# Recognition of holo-[acyl-carrier-protein] synthase by a nanobody

The site on this alphaproteobacterial holo-[acyl-carrier-protein] synthase poses a problem of mixed chemistry. Its helices and strands present many arginines alongside acidic, aliphatic and aromatic side chains. A binder must cover nonpolar surface while compensating the charged groups it takes out of water.

Target sequence: MIIGIGTDMTVTARIEASCQRLGNRFLDRIFTSAEQSESITRGSRRMDFLASRFAAKEAVWKAINADRQAVIALNEIEILPDPSGAPKVTLYGSALNVARAKGLKNWQIDISLSDESGLALAFVVFSAP

Starting nanobody: EVQLQASGGGLVQPGGSLRLSCAASGITGSIKLMSWYRQAPGKQREVVATILSVGITIYQDSVEGRFTISRDMAKNTVYLQMNSLKPEDTAVYFCNAEVDSPGYLEYWGQGTQVTVSS

Structure prediction before any mutation:
Amino acid sequence: MIIGIGTDMTVTARIEASCQRLGNRFLDRIFTSAEQSESITRGSRRMDFLASRFAAKEAVWKAINADRQAVIALNEIEILPDPSGAPKVTLYGSALNVARAKGLKNWQIDISLSDESGLALAFVVFSAP
Amino acid sequence: EVQLQASGGGLVQPGGSLRLSCAASGITGSIKLMSWYRQAPGKQREVVATILSVGITIYQDSVEGRFTISRDMAKNTVYLQMNSLKPEDTAVYFCNAEVDSPGYLEYWGQGTQVTVSS
């Protein structure tokens, strides 16, 4: 059963501008240390990676928090590649608590990412049996 | 047709408080963040506080703990509560909104003067 869906689009140039203006305060508030480390391995694609994860985090936030009742930090929503290279979502803290409350024991988050021409798109399905 | 109307500036003594507000109208895209900037005479404009669409706030070091950015989603309005004001906070304050669309768009409000003097 689909409990929620979320989509978001993020302009890579805006993420780059945010990093320049706000520095580590922006990075640490939005991205986990693991995501930040992964971004460095992307070289010239670092900002594309960060924009992709920003869009993904906002899409996940919308999917699990559609009623806007919970306070959820974006660094509680982690998106990293699994061994196949596919994006995998891991929830921590308040994000995890919200998912458990709405999806009970067997909640699932599925995500699809795309980026092109300086735009990052994320689509998320939040479900349970 | 997007307009940002900033208000709430004024003259206040050191240690006082002011609350700025910025109402956004004509929004046709998704606002990704709103920020307050300030510009003191002879200085470059600097970001003071930012609030993201999901409610996350980010502050510059010099104002953290004293200023609070917040928003009313129903009114498309952002606020800056400024407490424990210092003469160094004297500046014209501007609100800003960034909207993602096929490129990103940036909108600026007219400034409101904040003066902190003893």
């Amino acid at each position: 059963m689909i409990i929620g869906i979320g989509t978001d689009m993020t302009v890579t140039a805006r993420i780059e501008a945010s990093c320049q203006r706000l520095g580590n305060r922006f990075l640490d508030r939005i991205f986990t240390s693991a995501e930040q480390s992964e971004s460095i391995t992307r070289g010239s694609r670092r900002m594309d990676f960060l924009a992709s994860r920003f869009a993904a985090k906002e899409a996940v936030w919308k999917a699990i928090n559609a009623d806007r009742q919970a306070v959820i930090a974006l660094n509680e929503i982690e998106i990293l590649p699994d061994p196949s290279g596919a994006p995998k979502v891991t929830l921590y803290g308040s994000a995890l608590n919200v998912a458990r409350a709405k999806g009970l024991k067997n909640w699932q988050i599925d995500i699809s990412l795309s980026d092109e021409s300086g735009l990052a798109l994320a689509f998320v399905v939040f479900s349970a049996p | 047709e997007v307009q940002l109307q900033a208000s709430g500036g004024g003259l206040v003594q050191p240690g006082g408080s002011l609350r700025l507000s910025c109402a956004a109208s004509g929004i046709t895209g998704s606002i990704k963040l709103m920020s307050w900037y300030r510009q003191a005479p002879g200085k470059q404009r600097e970001v003071v506080a930012t609030i993201l669409s999901v409610g996350i706030t980010i502050y510059q070091d010099s104002v953290e703990g004293r200023f609070t950015i917040s928003r009313d989603m129903a009114k498309n309005t952002v606020y800056l509560q400024m407490n424990s004001l210092k003469p160094e906070d004297t500046a014209v304050y501007f609100c800003n909104a960034e909207v993602d669309s096929p490129g990103y768009l940036e909108y600026w409000g007219q400034g409101t003067q904040v003066t902190v003097s003893s």

Residues are numbered sequentially along each chain, not by an antibody convention. Every structure and outcome here is a computed picture of the interface, with no experiment behind it. Each mutant is made from the current lead, the best design so far, and compared with it.

## 1. T50K and D100W

T50K in CDR2 with D100W in CDR3 gives a far poorer predicted binder. Binder T50 only grazes target L22, whereas D100 forms a salt bridge with target R14 and a hydrogen bond to the V11 backbone. The mutant cannot be placed reliably. Losing the acid or adding lysine near an arginine-rich face could each be responsible.

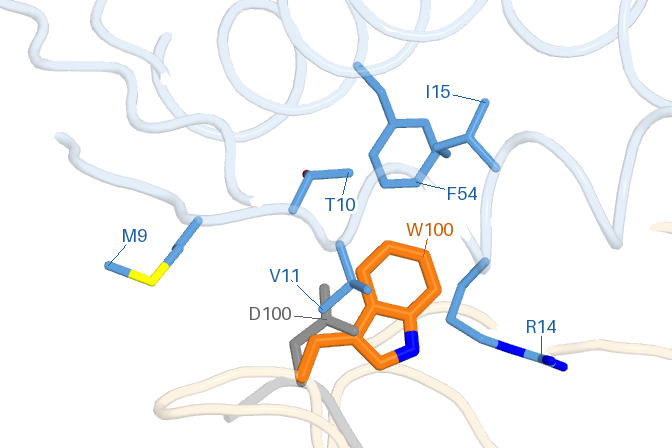
D100W near target V11, R14 and F54, with the old side chain gray, the new one orange and target residues blue. In every panel, a dashed line is a polar contact in that particular model; a bond that most other predictions lack is treated as absent in the text.

## 2. T57V and D100N

With T57V in CDR2 and D100N, computed binding goes down. Binder T57 hydrogen-bonds to target R29 through its backbone, which valine also offers, but asparagine cannot reproduce the D100 salt bridge. Lost charge is a plausible cause, although the changes are not separated and the mutant's pose is uncertain.

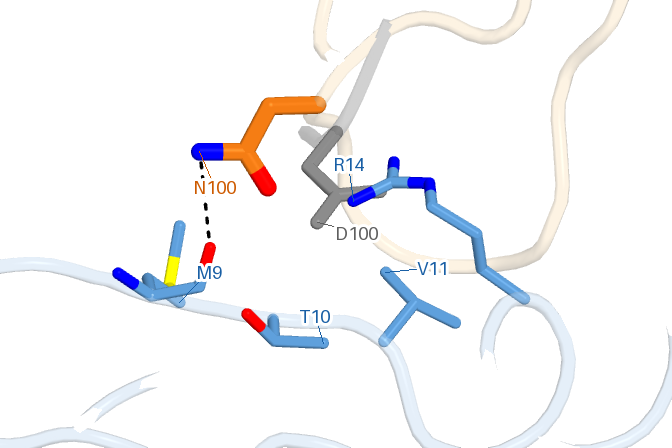
D100N beside target M9, T10, V11 and R14.

## 3. L33T and L52P

The mutant carrying L33T in CDR1 and L52P in CDR2 is predicted to bind much more weakly. In the current lead, L33 brushes target R14 and S18, and L52 rests against target F54. No dependable pose emerges. Proline may sacrifice that hydrophobic contact and distort the loop, but L33T may also contribute.

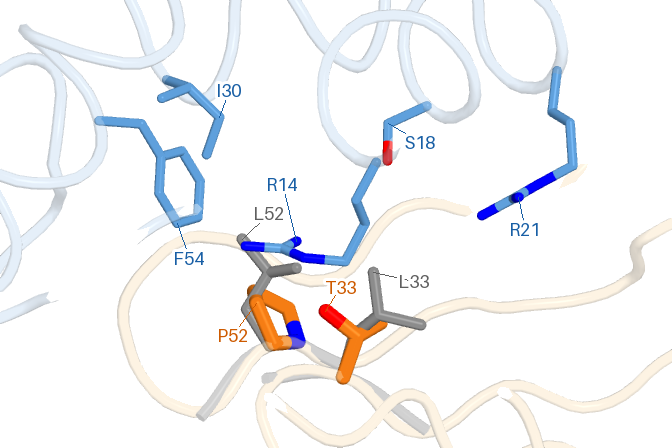
L52P and L33T, laid onto the earlier design's pose, near target R14, S18 and F54.

## 4. K32D

K32D, alone in CDR1, is far inferior by the score. The lysine forms salt bridges with target D8 and E58 and donates a hydrogen bond to the M9 backbone. The mutant's placement is unresolved, but a carboxylate would presumably be repelled from this acidic spot.

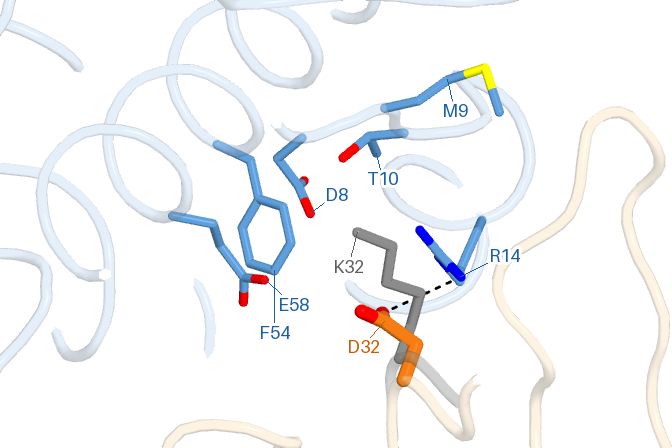
K32D among target D8, M9, R14 and E58.

## 5. V54T

V54T in CDR2 leaves computed binding essentially unchanged. Valine nestles against target E58, W61 and L74. The similarly sized but more polar threonine only skims E58 and L74, and binder K32 loses its salt bridge to E58. The contacts do not explain why these losses cost so little. Valine is retained.

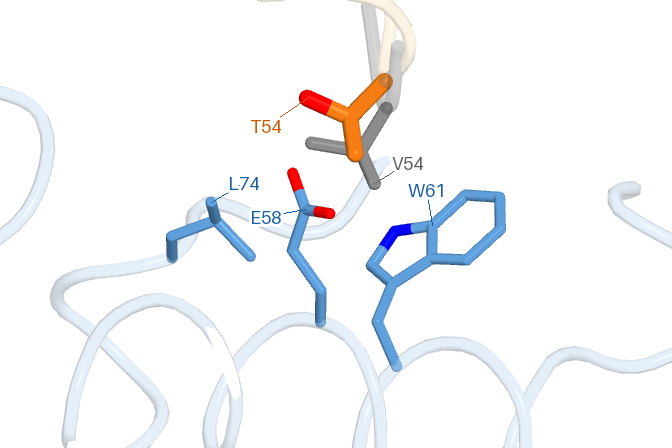
V54T beside target E58, W61 and L74.

## 6. Y59E and E98Y

Computed binding goes down sharply with Y59E in CDR2 and E98Y in CDR3. Binder Y59 hardly meets target R25, while E98 lies against target R14 and pairs with R21. Removing that ion pair is a reasonable suspect, though the double mutant yields no trustworthy pose to support it.

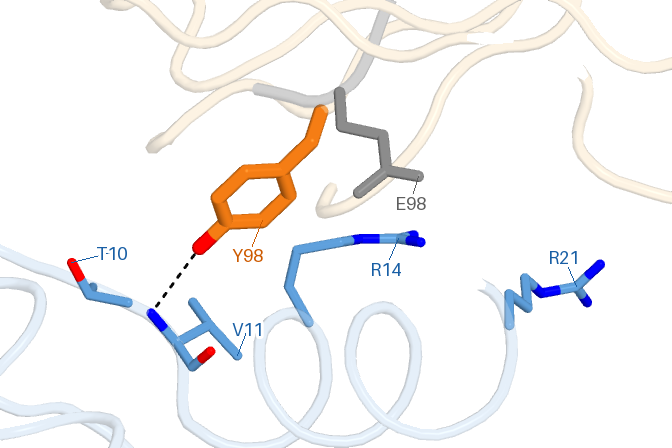
E98Y near target V11, R14 and R21.

## 7. I56V and Y104I

I56V in CDR2 with Y104I in CDR3 gives a better predicted binder. The shorter V56 keeps contact with target L74 but relinquishes R29. I104 still covers target V11 and R14, though no longer A13. Binder E98 gains a salt bridge to target R14, as D100 stops packing against it. Smaller side chains may let CDR3 settle more favorably around this arginine, but neither change can be credited alone. Both enter the current lead.

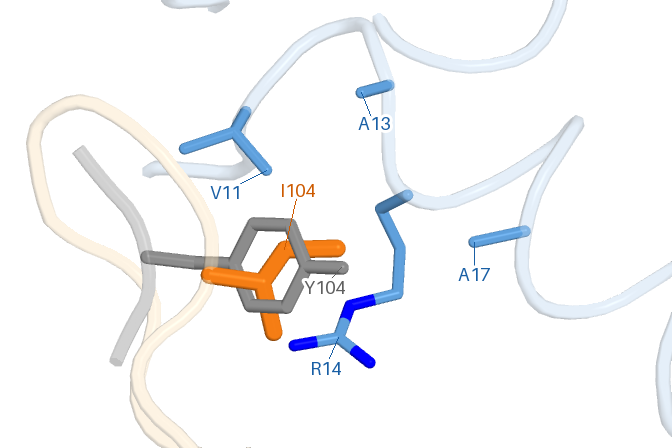
Y104I beside target V11, A13, R14 and A17.

## 8. V54Y and D100V

Combining V54Y with D100V produces a much poorer predicted binder. Tyrosine may be too large for valine's place against target E58, W61 and L74, and the V100 side chain can neither pair with target R14 nor hydrogen-bond to V11. Without a reliable pose, both explanations remain open.

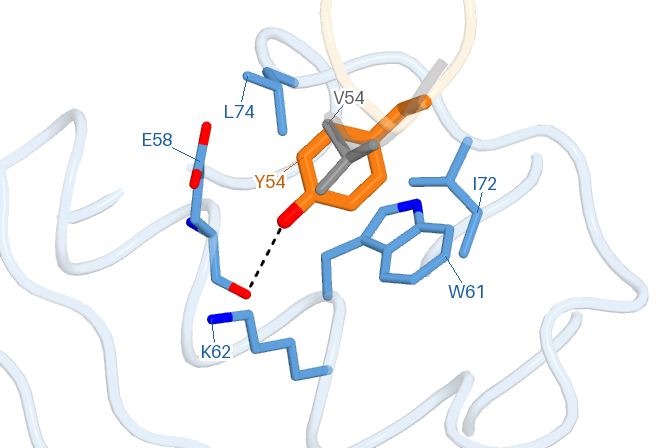
V54Y among target E58, W61, I72 and L74.

## 9. V54T and E106W

V54T, now with E106W in CDR3, is far inferior by the score. T54 packs only against target W61, and W106 trades a salt bridge with target R21 for no persistent contact. Binder K32, E64 and E98 also lose their bridges to target E58, R29 and R21, respectively. Since V54T alone is neutral in the starting design, suspicion falls on E106W or on the combination.

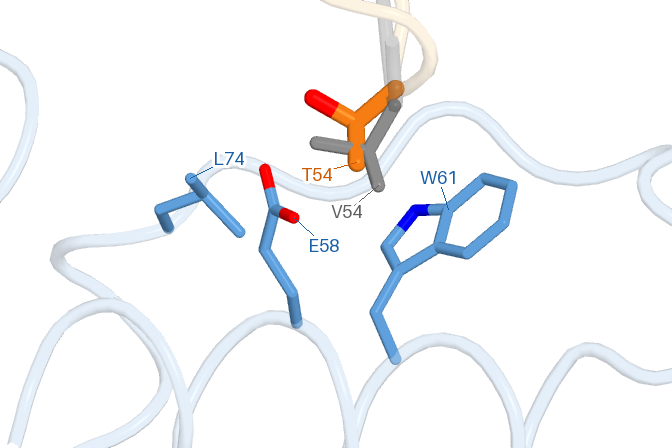
V54T with target E58, W61 and L74.

## 10. K32H and D100N

With K32H and D100N, the nanobody is predicted to bind more weakly. Histidine, shorter than lysine and mostly neutral, still touches target R14 and F54 but loses the bridges to D8 and E58 and the hydrogen bonds to M9 and T10. N100 merely grazes target M9 and R14, and binder E64 loses its pairing with target R29. Lost charge complementarity at either changed position could account for the decline.

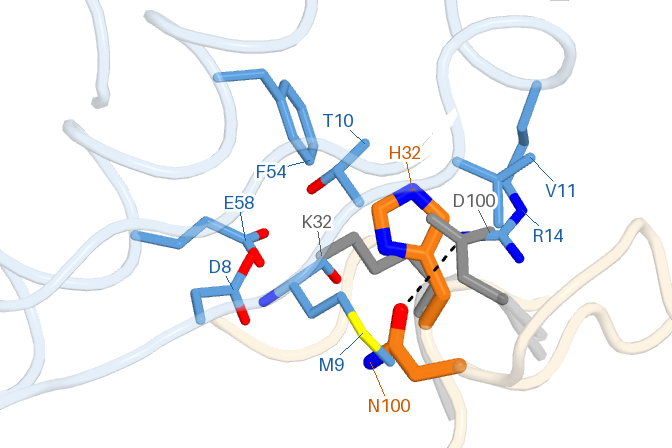
K32H and D100N near target D8, M9, R14, F54 and E58.

## 11. I104L and L105I

Computed binding goes up with I104L and L105I in CDR3. Position 104 shifts its packing from target V11 to A13 while keeping R14, and position 105 has no lasting target contact before or after. The backbone of binder V99 gains a hydrogen bond to target R14, although D100 and E64 lose their bridges to target R14 and R29. Because both changes exchange isomers, the benefit probably comes from shape. The pair is carried forward.

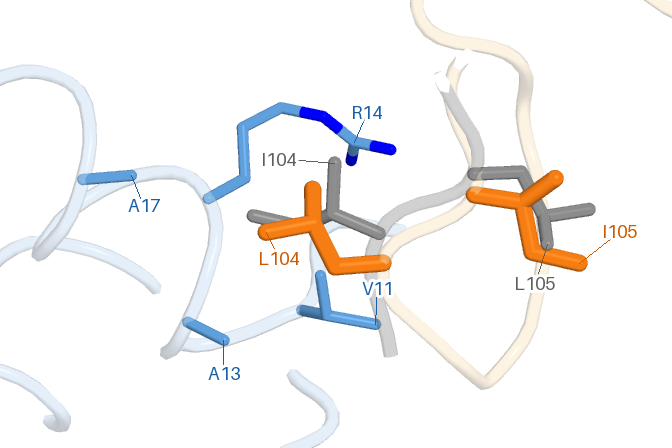
I104L and L105I with target V11, A13, R14 and A17.

## 12. I58Q

I58Q in CDR2 makes a far poorer predicted binder. Isoleucine lies across target L22, R25, F26 and R29, a helical patch where arginine stems can extend the nonpolar surface. Glutamine probably fits poorly because its amide is costly to remove from water, though the mutant has no convincing pose.

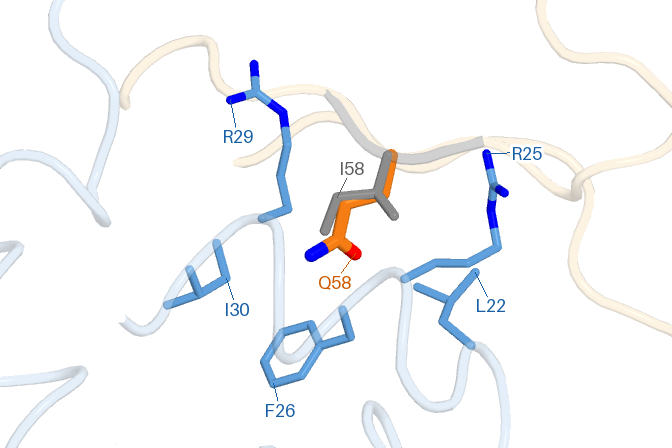
I58Q, laid onto the earlier design's pose, among target L22, R25, F26 and R29.

## 13. G103E

G103E in CDR3 is superior by the score. Glycine and glutamate alike only brush target V11. Elsewhere, binder R71 no longer sits close to the like-charged target R68, and binder Y37 stops packing against target R21. The local contacts do not explain the gain, although added negative charge may suit the arginine-rich surface at longer range. This mutant becomes the current lead.

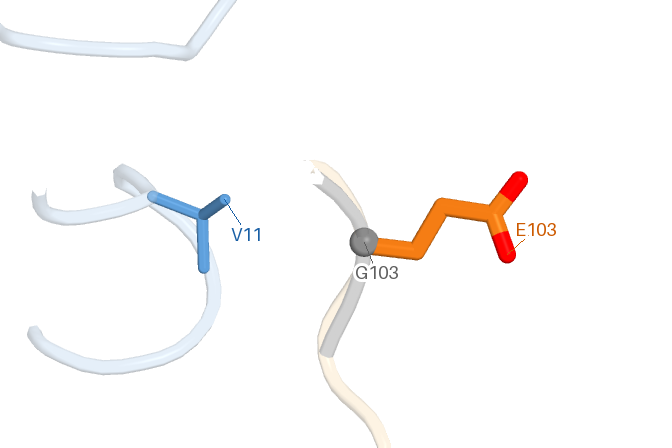
G103E beside target V11.

## 14. K32D and P102L

Pairing K32D with P102L in CDR3 sends computed binding down steeply. D32 forms a salt bridge with target R14 but gives up lysine's polar interactions with D8, E58, M9 and T10. L102 packs against target M9 and L119, where proline only skims V11 and L119, and binder L104 leaves target A13. Any benefit from the new packing appears too small to offset the charge reversal.

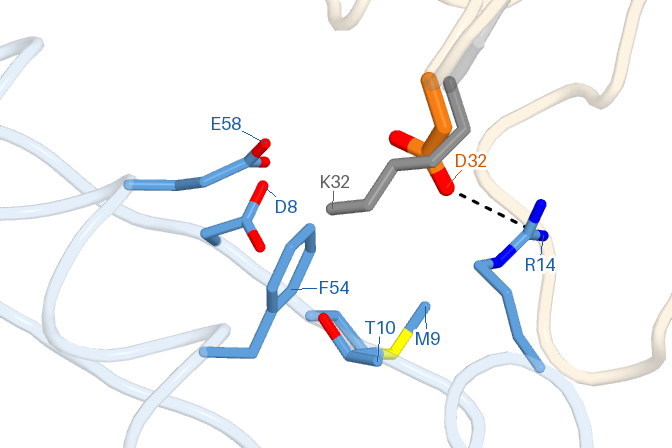
K32D near target D8, T10, R14 and E58.

## 15. K32D

With K32D alone, the current lead is predicted to bind far more weakly. Aspartate again pairs with target R14, but it lacks lysine's polar network and lies close to the like-charged target E58. Binder S53 also loses its backbone hydrogen bond to target R68, and V54 its packing against E58. The reversal thus suffices for a large loss without P102L.

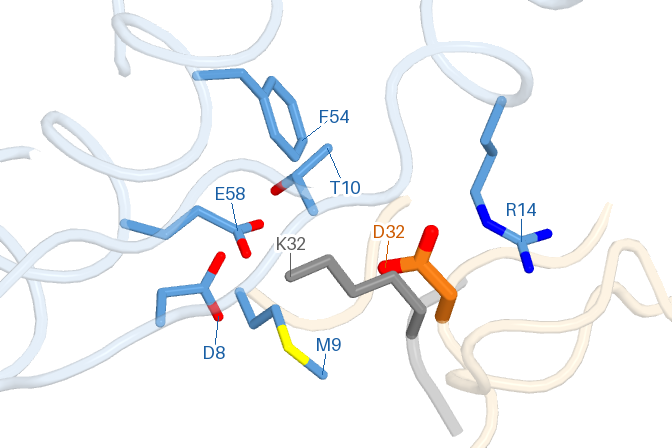
K32D with target D8, R14, F54 and E58.

## What the site asks of a binder

The best design overall is mutant 13, a far better predicted binder than the start. It carries I56V, G103E, Y104L and L105I, and its interface is modelled with confidence.

Final sequence: EVQLQASGGGLVQPGGSLRLSCAASGITGSIKLMSWYRQAPGKQREVVATILSVGVTIYQDSVEGRFTISRDMAKNTVYLQMNSLKPEDTAVYFCNAEVDSPELIEYWGQGTQVTVSS

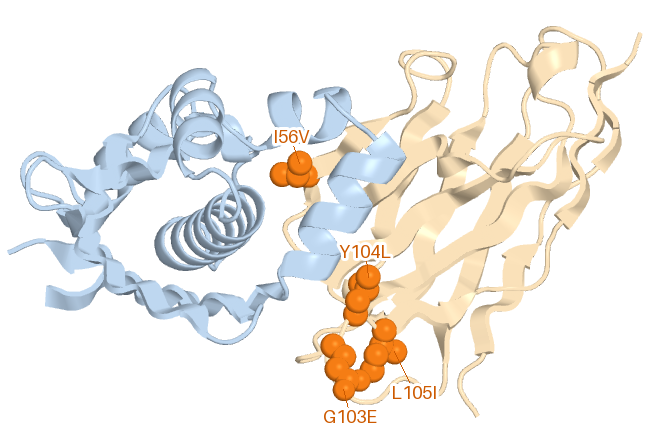
The final complex, with the target pale blue, the binder pale orange and side chains that differ from the start as orange spheres.

The predictions favor matching charge locally. Binder position 32 needs lysine's long, cationic side chain to reach target D8 and E58. Acids face the arginines: binder D61 meets target R25, E98 meets R14 and R21, and E106 meets R21. Glutamate is also favored at 103, despite scant contact.

Nonpolar CDR2 residues supply much of the packing: binder L52 on target F54, V54 on W61 and L74, V56 on R29 and L74, and I58 on the patch around L22 and F26. The favored CDR3 has an aliphatic residue at 104 against target R14. Backbone hydrogen bonds from binder S53, T57, Y59 and V99 engage target arginines.

The clearest things to avoid are aspartate at 32 and glutamine at 58. The predictions also disfavor designs with proline at 52, tyrosine at 54, or a lost acid at 98, 100 or 106, although that evidence comes only from paired changes.